# Designing a nanobody against lysozyme

The target is lysozyme: MTLDQITDYALRPAMALLPARMDTSEARCMLLAIGLQESRFVHRRQIGGPARGFWQFEKGTPASRGGVWGVFLHAASRDWLTALCRARGVAVDPDAIHAALEHDDVLAAGVARLLLWTDPKALPPVGETNAAWALYLRTWRPGKPKPDSWPTLYQQAVAAVRARADRSATHVAAMD

The starting nanobody, numbered sequentially along its chain: EVQLVESGGGLVQAGGSLRLSCVASGITIDDLLLAWYRQPPGNERDWVATIWRDLKYYADSVKGRFTVSRDNAKNTLYLQMNSLEPEDTATYYCWDTDRDIWGQGTLVTVSS

In silico complex, binder last:
Amino acid sequence: MTLDQITDYALRPAMALLPARMDTSEARCMLLAIGLQESRFVHRRQIGGPARGFWQFEKGTPASRGGVWGVFLHAASRDWLTALCRARGVAVDPDAIHAALEHDDVLAAGVARLLLWTDPKALPPVGETNAAWALYLRTWRPGKPKPDSWPTLYQQAVAAVRARADRSATHVAAMD
Amino acid sequence: EVQLVESGGGLVQAGGSLRLSCVASGITIDDLLLAWYRQPPGNERDWVATIWRDLKYYADSVKGRFTVSRDNAKNTLYLQMNSLEPEDTATYYCWDTDRDIWGQGTLVTVSS
């Protein structure tokens, strides 16, 4: 799927189910970049492994506090995860959520946004490639990080967010 | 001050049952995310069960044998353990996930 399709069919619907303050250019940049890094927005199922959806979530465990379990166990995200699941018709159960991530891109985008929400630092400003990489590493904790691909993929995400902002600004100016 | 105190551990024959209690003080348990963990001798703590509101979750190793519940009037969390096996031998702890508060533990020994 293209970044515009992901934005229209996954990010915007997911953000509409979350508080408005969670939908920022910084958040959209991070979600697009991470999705590109994790799946290229091509794969929703890890072959031979446990990761599911475009953001490649594992189920996690209560002890590791990773993956879906981590989003559920964190006090800052738990109630929003519950509301998101209810809106998507998914049981509030890490097993059910993890299975649904393969087929529900709106749920997957929302869970990914909530994982970023659990981090105590402000999101990196748009264009801050190294800060965005550090946040990705802190939150996704990839077993085999691939740093060489990140600058290119992050810049693609930044360009997509900026292009949409320019279209919105042109539209608002035309309406005046 | 918030405290969690476990009780109800002891020695039991394989196939037997025990009910553990965790009494909370300094806080009401109504809306807490509470968990049971266990630490087998010489091993790390393992997750057993979690309860939040009406939602209950279990480790695969205890599903169908253990039941987590709470009594809000007594401010108490329970773990009903049935069909006990020697592998269930451990010190059992209750945990307030959000406050990161652990009880002192209660020892369960399952003899063959």

All structures and effects on binding described here are computed predictions, not laboratory measurements.

## The binder's CDR2

Problem: How does Tyr57Leu fare against the starting design?

Solution: It scores above the start and becomes the current lead. Leucine gives up tyrosine's hydrogen bond to the backbone of target Val92 but still rests against Trp69, Phe72, Asp93 and Pro94. Binder Trp52 also gains contact with target Asp79. A compact hydrophobic side chain seems sufficient for this patch.

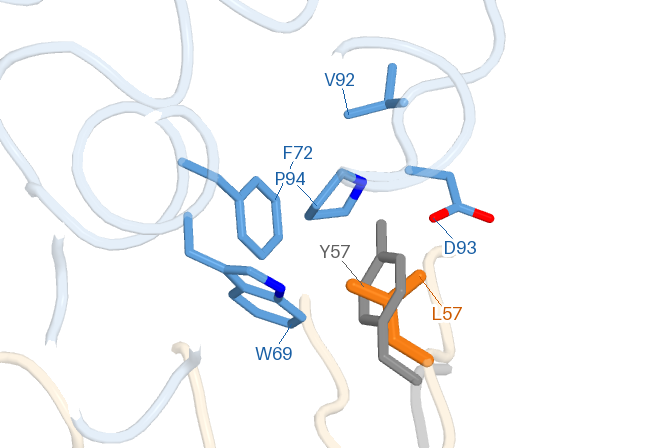
Tyr57Leu, with the old side chain gray, the new one orange, and target Trp69, Phe72, Val92, Asp93 and Pro94 blue. Each close-up shows one of several predicted models, with close polar atoms joined by dashes; some don't hold up in repeat predictions, and the text doesn't count them.

Problem: What does Trp52Glu do in the same loop?

Solution: This mutant scores far below the current lead. Tryptophan lies against target Phe72, Arg78 and Asp79, whereas with glutamate the binder cannot be placed reliably. Losing a broad ring and putting negative charge near Asp79 are plausible causes.

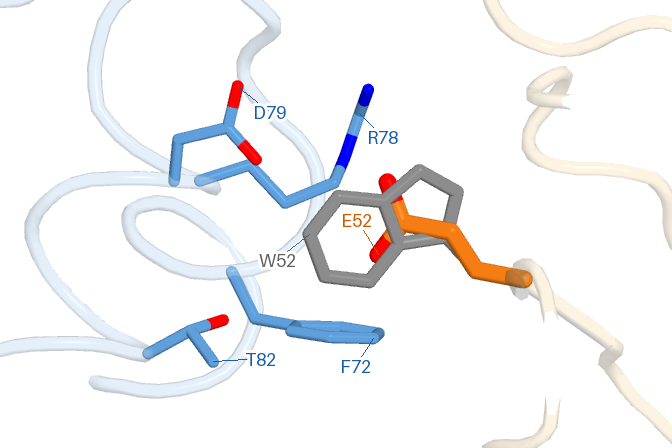
Trp52Glu, overlaid on the earlier pose, near target Phe72, Arg78, Asp79 and Thr82.

Problem: What about Thr50Val + Trp52Tyr?

Solution: The pair scores below the lead. Threonine only grazes target Phe72, while valine meets Trp69. Tyrosine stays against target Arg78 and hydrogen-bonds to Asp79, but lacks tryptophan's contact with Phe72. Either substitution could be responsible.

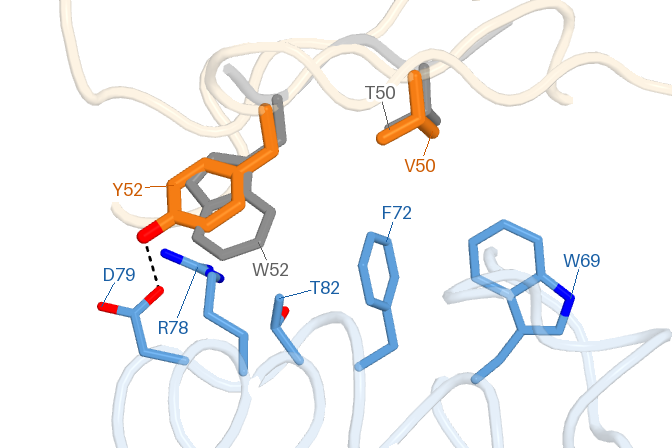
Thr50Val + Trp52Tyr beside target Trp69, Phe72, Arg78 and Asp79.

## The binder's CDR3

Problem: Where does Thr97Trp place the design?

Solution: It scores far below the current lead. Threonine just brushes target Arg65 and Leu73, and the mutant has no dependable predicted arrangement on the target. The bulky ring may not fit there.

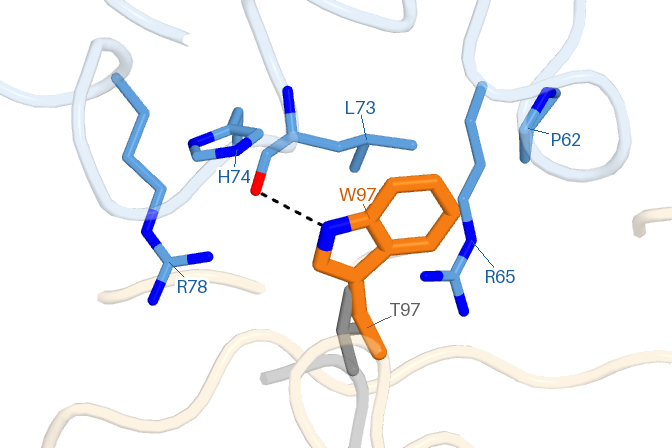
Thr97Trp with target Pro62, Arg65, Leu73, His74 and Arg78.

Problem: What follows from Asp100Glu, which lengthens an acidic side chain?

Solution: The mutant scores above the lead and replaces it. Neither residue touches the target consistently, so the contacts do not explain the gain.

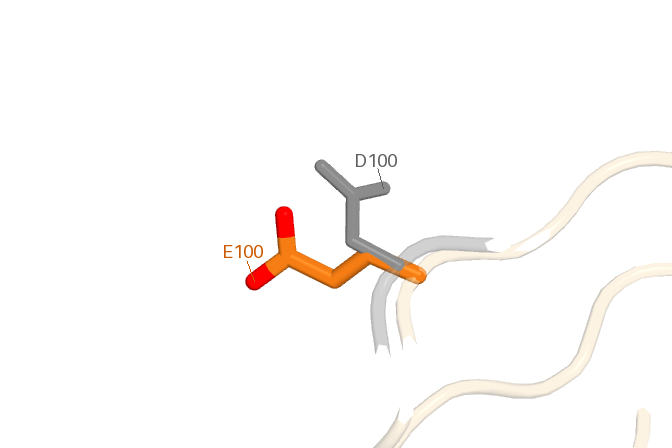
Asp100Glu, with no target residue near enough to draw.

Problem: With Glu100 in place, how does Thr97Asn compare?

Solution: It scores above the current lead and is carried forward. In the Glu100 design, threonine leans on target Leu73. Asparagine keeps that contact and adds hydrogen bonds to target Arg65 and the Leu73 backbone. Its amide can both donate and accept, which probably suits these partners.

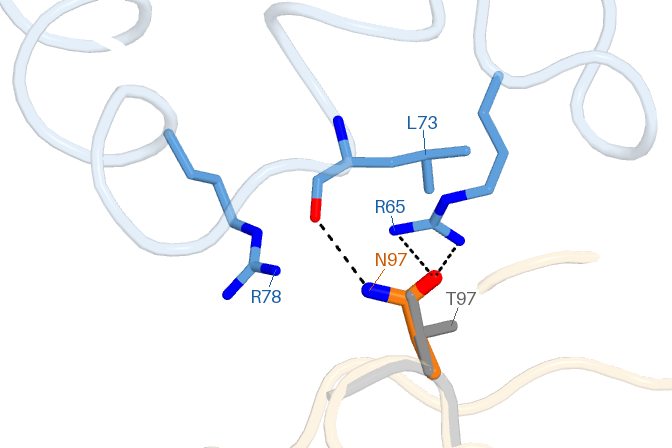
Thr97Asn beside target Arg65, Leu73 and Arg78.

## Across CDR1 and CDR2

Problem: What is the effect of Thr28Ala in CDR1?

Solution: It scores about level with the lead and is not kept. Neither side chain has a lasting contact with the target. Binder Asp60 no longer sits close to the like-charged target Asp95, but no net benefit appears.

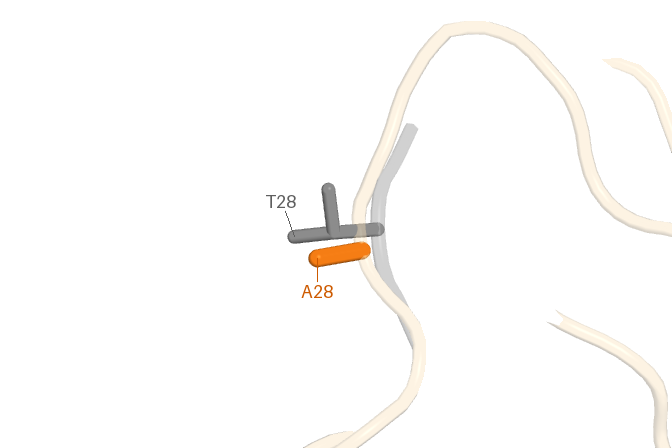
Thr28Ala, with no target residue within drawing range.

Problem: And Leu55Pro in CDR2?

Solution: This too scores roughly even, so leucine stays. Leucine touches target Phe72 and Val92, and proline only Val92, suggesting that this position need not reach Phe72.

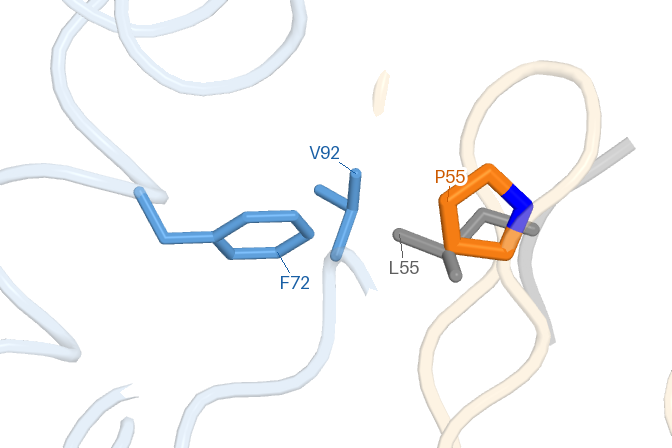
Leu55Pro next to target Phe72 and Val92.

## CDR3 opposite the target's arginines

Problem: How does Asn97Ser, one polar residue for another, turn out?

Solution: It scores far below the current lead. Serine preserves the hydrogen bonds to target Arg65 and the Leu73 backbone but loses the snug fit against Leu73. A salt bridge from binder Lys63 to target Asp95 also disappears. Hydrogen bonding alone appears insufficient here.

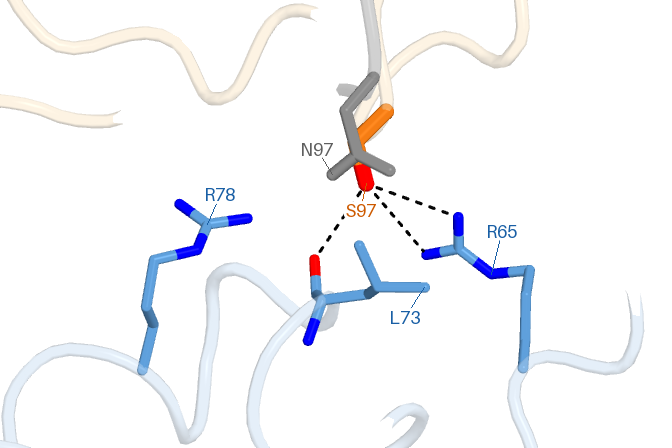
Asn97Ser with target Arg65, Leu73 and Arg78.

Problem: What happens next door with Asp98Ser?

Solution: The mutant scores far below the lead. Aspartate forms a salt bridge with target Arg78, while the short, neutral serine finds no stable partner. That charge pair is probably an anchor.

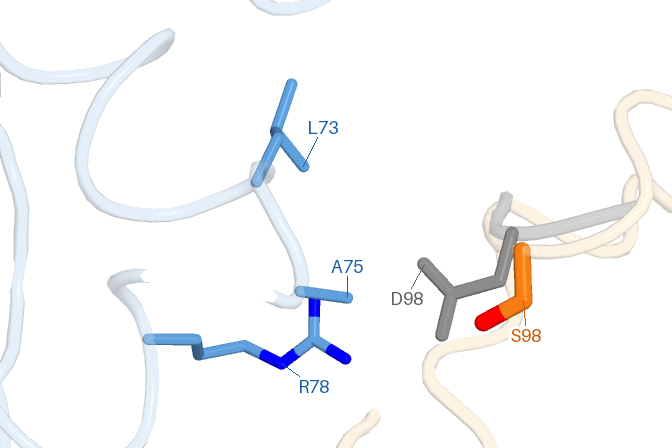
Asp98Ser near target Leu73, Ala75 and Arg78.

Problem: Suppose the negative charge moves by one position, through Asn97Asp + Asp98Val. What then?

Solution: Together they score far below the current lead. Asp97 makes a salt bridge with target Arg65 but drops asparagine's contacts with Leu73, and Val98 loses the bridge to target Arg78. The new charge pair apparently cannot make up for these losses, though each substitution's share is unknown.

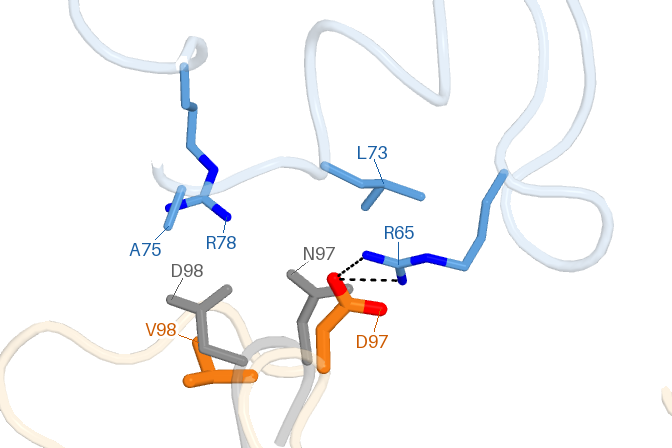
Asn97Asp + Asp98Val facing target Arg65, Leu73, Ala75 and Arg78.

## Around target Leu73

Problem: How does the design respond to Leu33Phe in CDR1?

Solution: It scores below the lead. Both side chains sit against target Phe72, Leu73 and Arg78, but binder Leu57 loses touch with target Pro94. The larger ring may nudge the binder out of position.

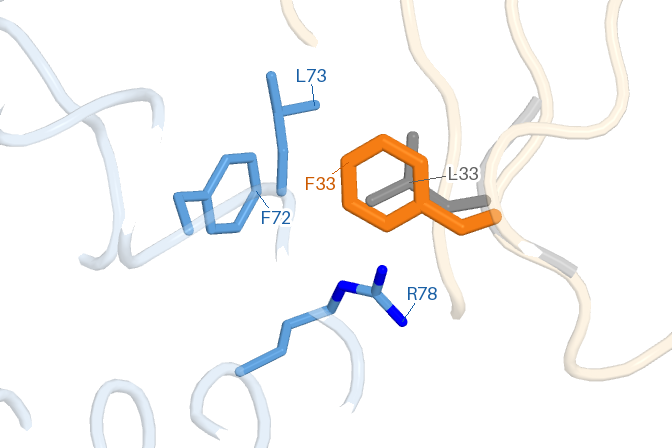
Leu33Phe against target Phe72, Leu73 and Arg78.

Problem: What does the hydrophobic substitution Asn97Ile bring to CDR3?

Solution: It scores far below the current lead. Isoleucine touches target Arg65 and Leu73, but its side chain cannot make asparagine's hydrogen bonds. Taken with the serine mutant, this suggests that the site favors polar bonding and close fit together.

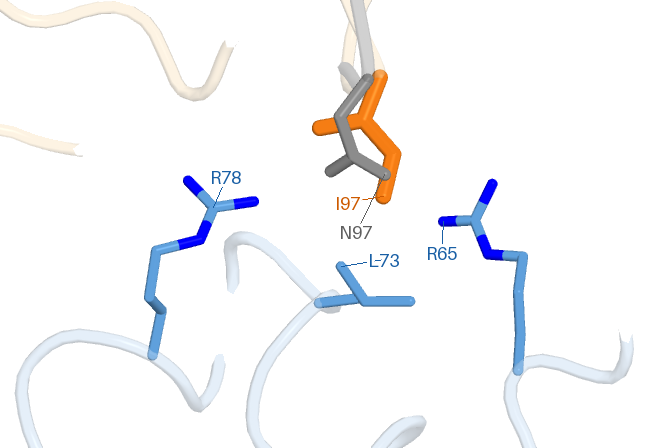
Asn97Ile alongside target Arg65, Leu73 and Arg78.

## CDR2 opposite target Trp69 and Val92

Problem: Where does Thr50Gln land?

Solution: This mutant scores far below the lead. Threonine only skims target Trp69 and Phe72. Glutamine presses against Trp69, but binder Leu33, Trp52 and Leu55 all lose contact with Phe72. A flexible polar side chain may unsettle this hydrophobic cluster.

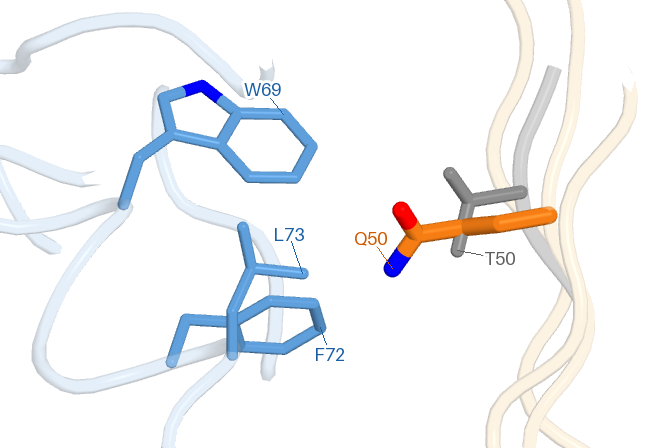
Thr50Gln near target Trp69, Phe72 and Leu73.

Problem: What comes of adding a positive charge with Leu55Arg?

Solution: It scores on a par with the lead and is not adopted. Arginine loses leucine's contact with target Phe72, but stays against Val92 and hydrogen-bonds to its backbone. As with proline, the position seems tolerant.

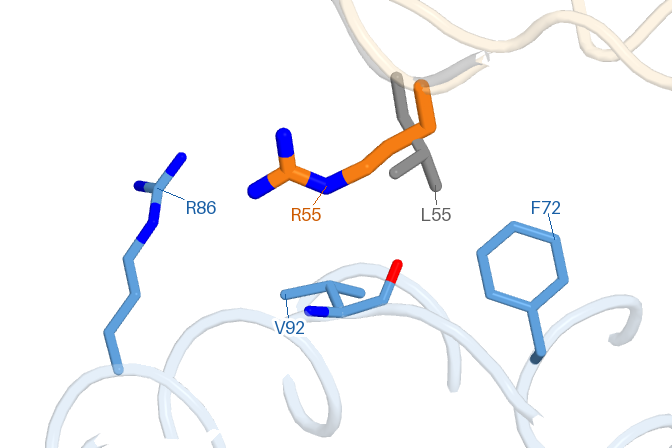
Leu55Arg with target Phe72, Arg86 and Val92.

Problem: How does Thr50Tyr + Leu55Ile fare?

Solution: The pair scores above the current lead, and both substitutions are kept. Where threonine makes only glancing contact, tyrosine settles against target Trp69 and Leu73. Isoleucine retains leucine's contacts with target Phe72 and Val92. Elsewhere, binder Asp54 gains a salt bridge to target Arg86, while binder Trp52 parts from Phe72. The new ring may fill spare room, but neither substitution is tried alone, so neither can claim the gain.

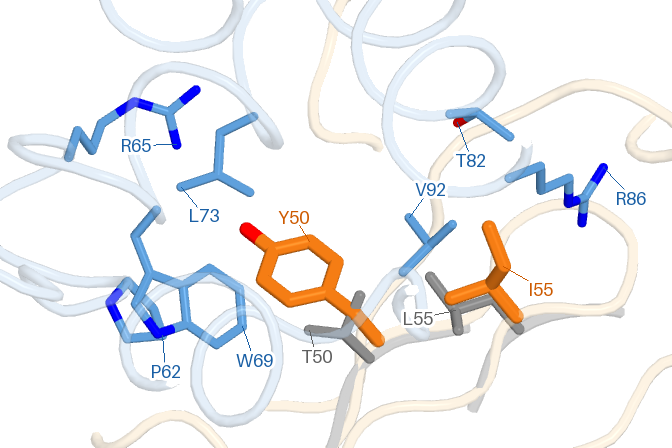
Thr50Tyr + Leu55Ile among target residues including Trp69, Leu73, Arg86 and Val92.

## The whole interface

The best design overall carries Thr50Tyr + Leu55Ile + Tyr57Leu + Thr97Asn + Asp100Glu. It scores far above the start, and its interface is predicted with confidence.

Its sequence is: EVQLVESGGGLVQAGGSLRLSCVASGITIDDLLLAWYRQPPGNERDWVAYIWRDIKLYADSVKGRFTVSRDNAKNTLYLQMNSLEPEDTATYYCWDNDREIWGQGTLVTVSS

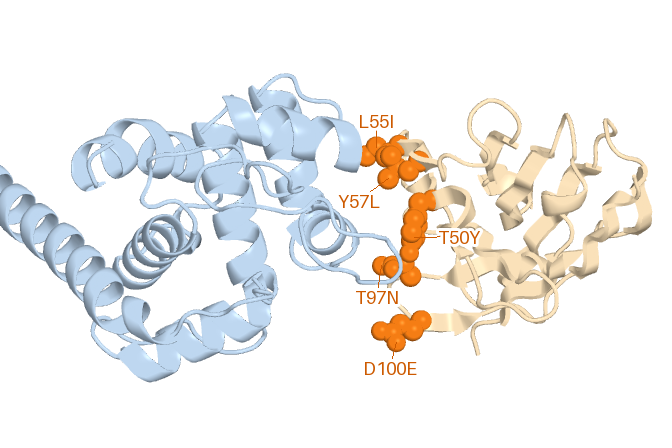
The final complex, with lysozyme pale blue, the nanobody pale orange and the substituted side chains as orange spheres.

The predictions favor a binder that covers the target's hydrophobic patch at Trp69, Phe72 and Leu73. On the binder, leucine is preferred to the aromatic residues compared at 33 and 57, and framework Trp47, never varied, adds cover at target Trp69. Tyr50 is favored in combination with Ile55, although position 55 tolerates quite different side chains.

Around that patch, they favor binder Trp52 across target Arg78 and Asp79, the amide of binder Asn97 between target Arg65 and the Leu73 backbone, and the negative charge of binder Asp98 opposite Arg78. Binder Arg53, Asp54 and Lys63 form modelled salt bridges with target Asp79, Arg86 and Asp95 respectively, though no mutant changes them.

For predicted binding, the things to avoid are removing the acid at 98, trading Trp52 for glutamate, placing glutamine at 50, and putting a very bulky, purely hydrophobic or undersized side chain at 97.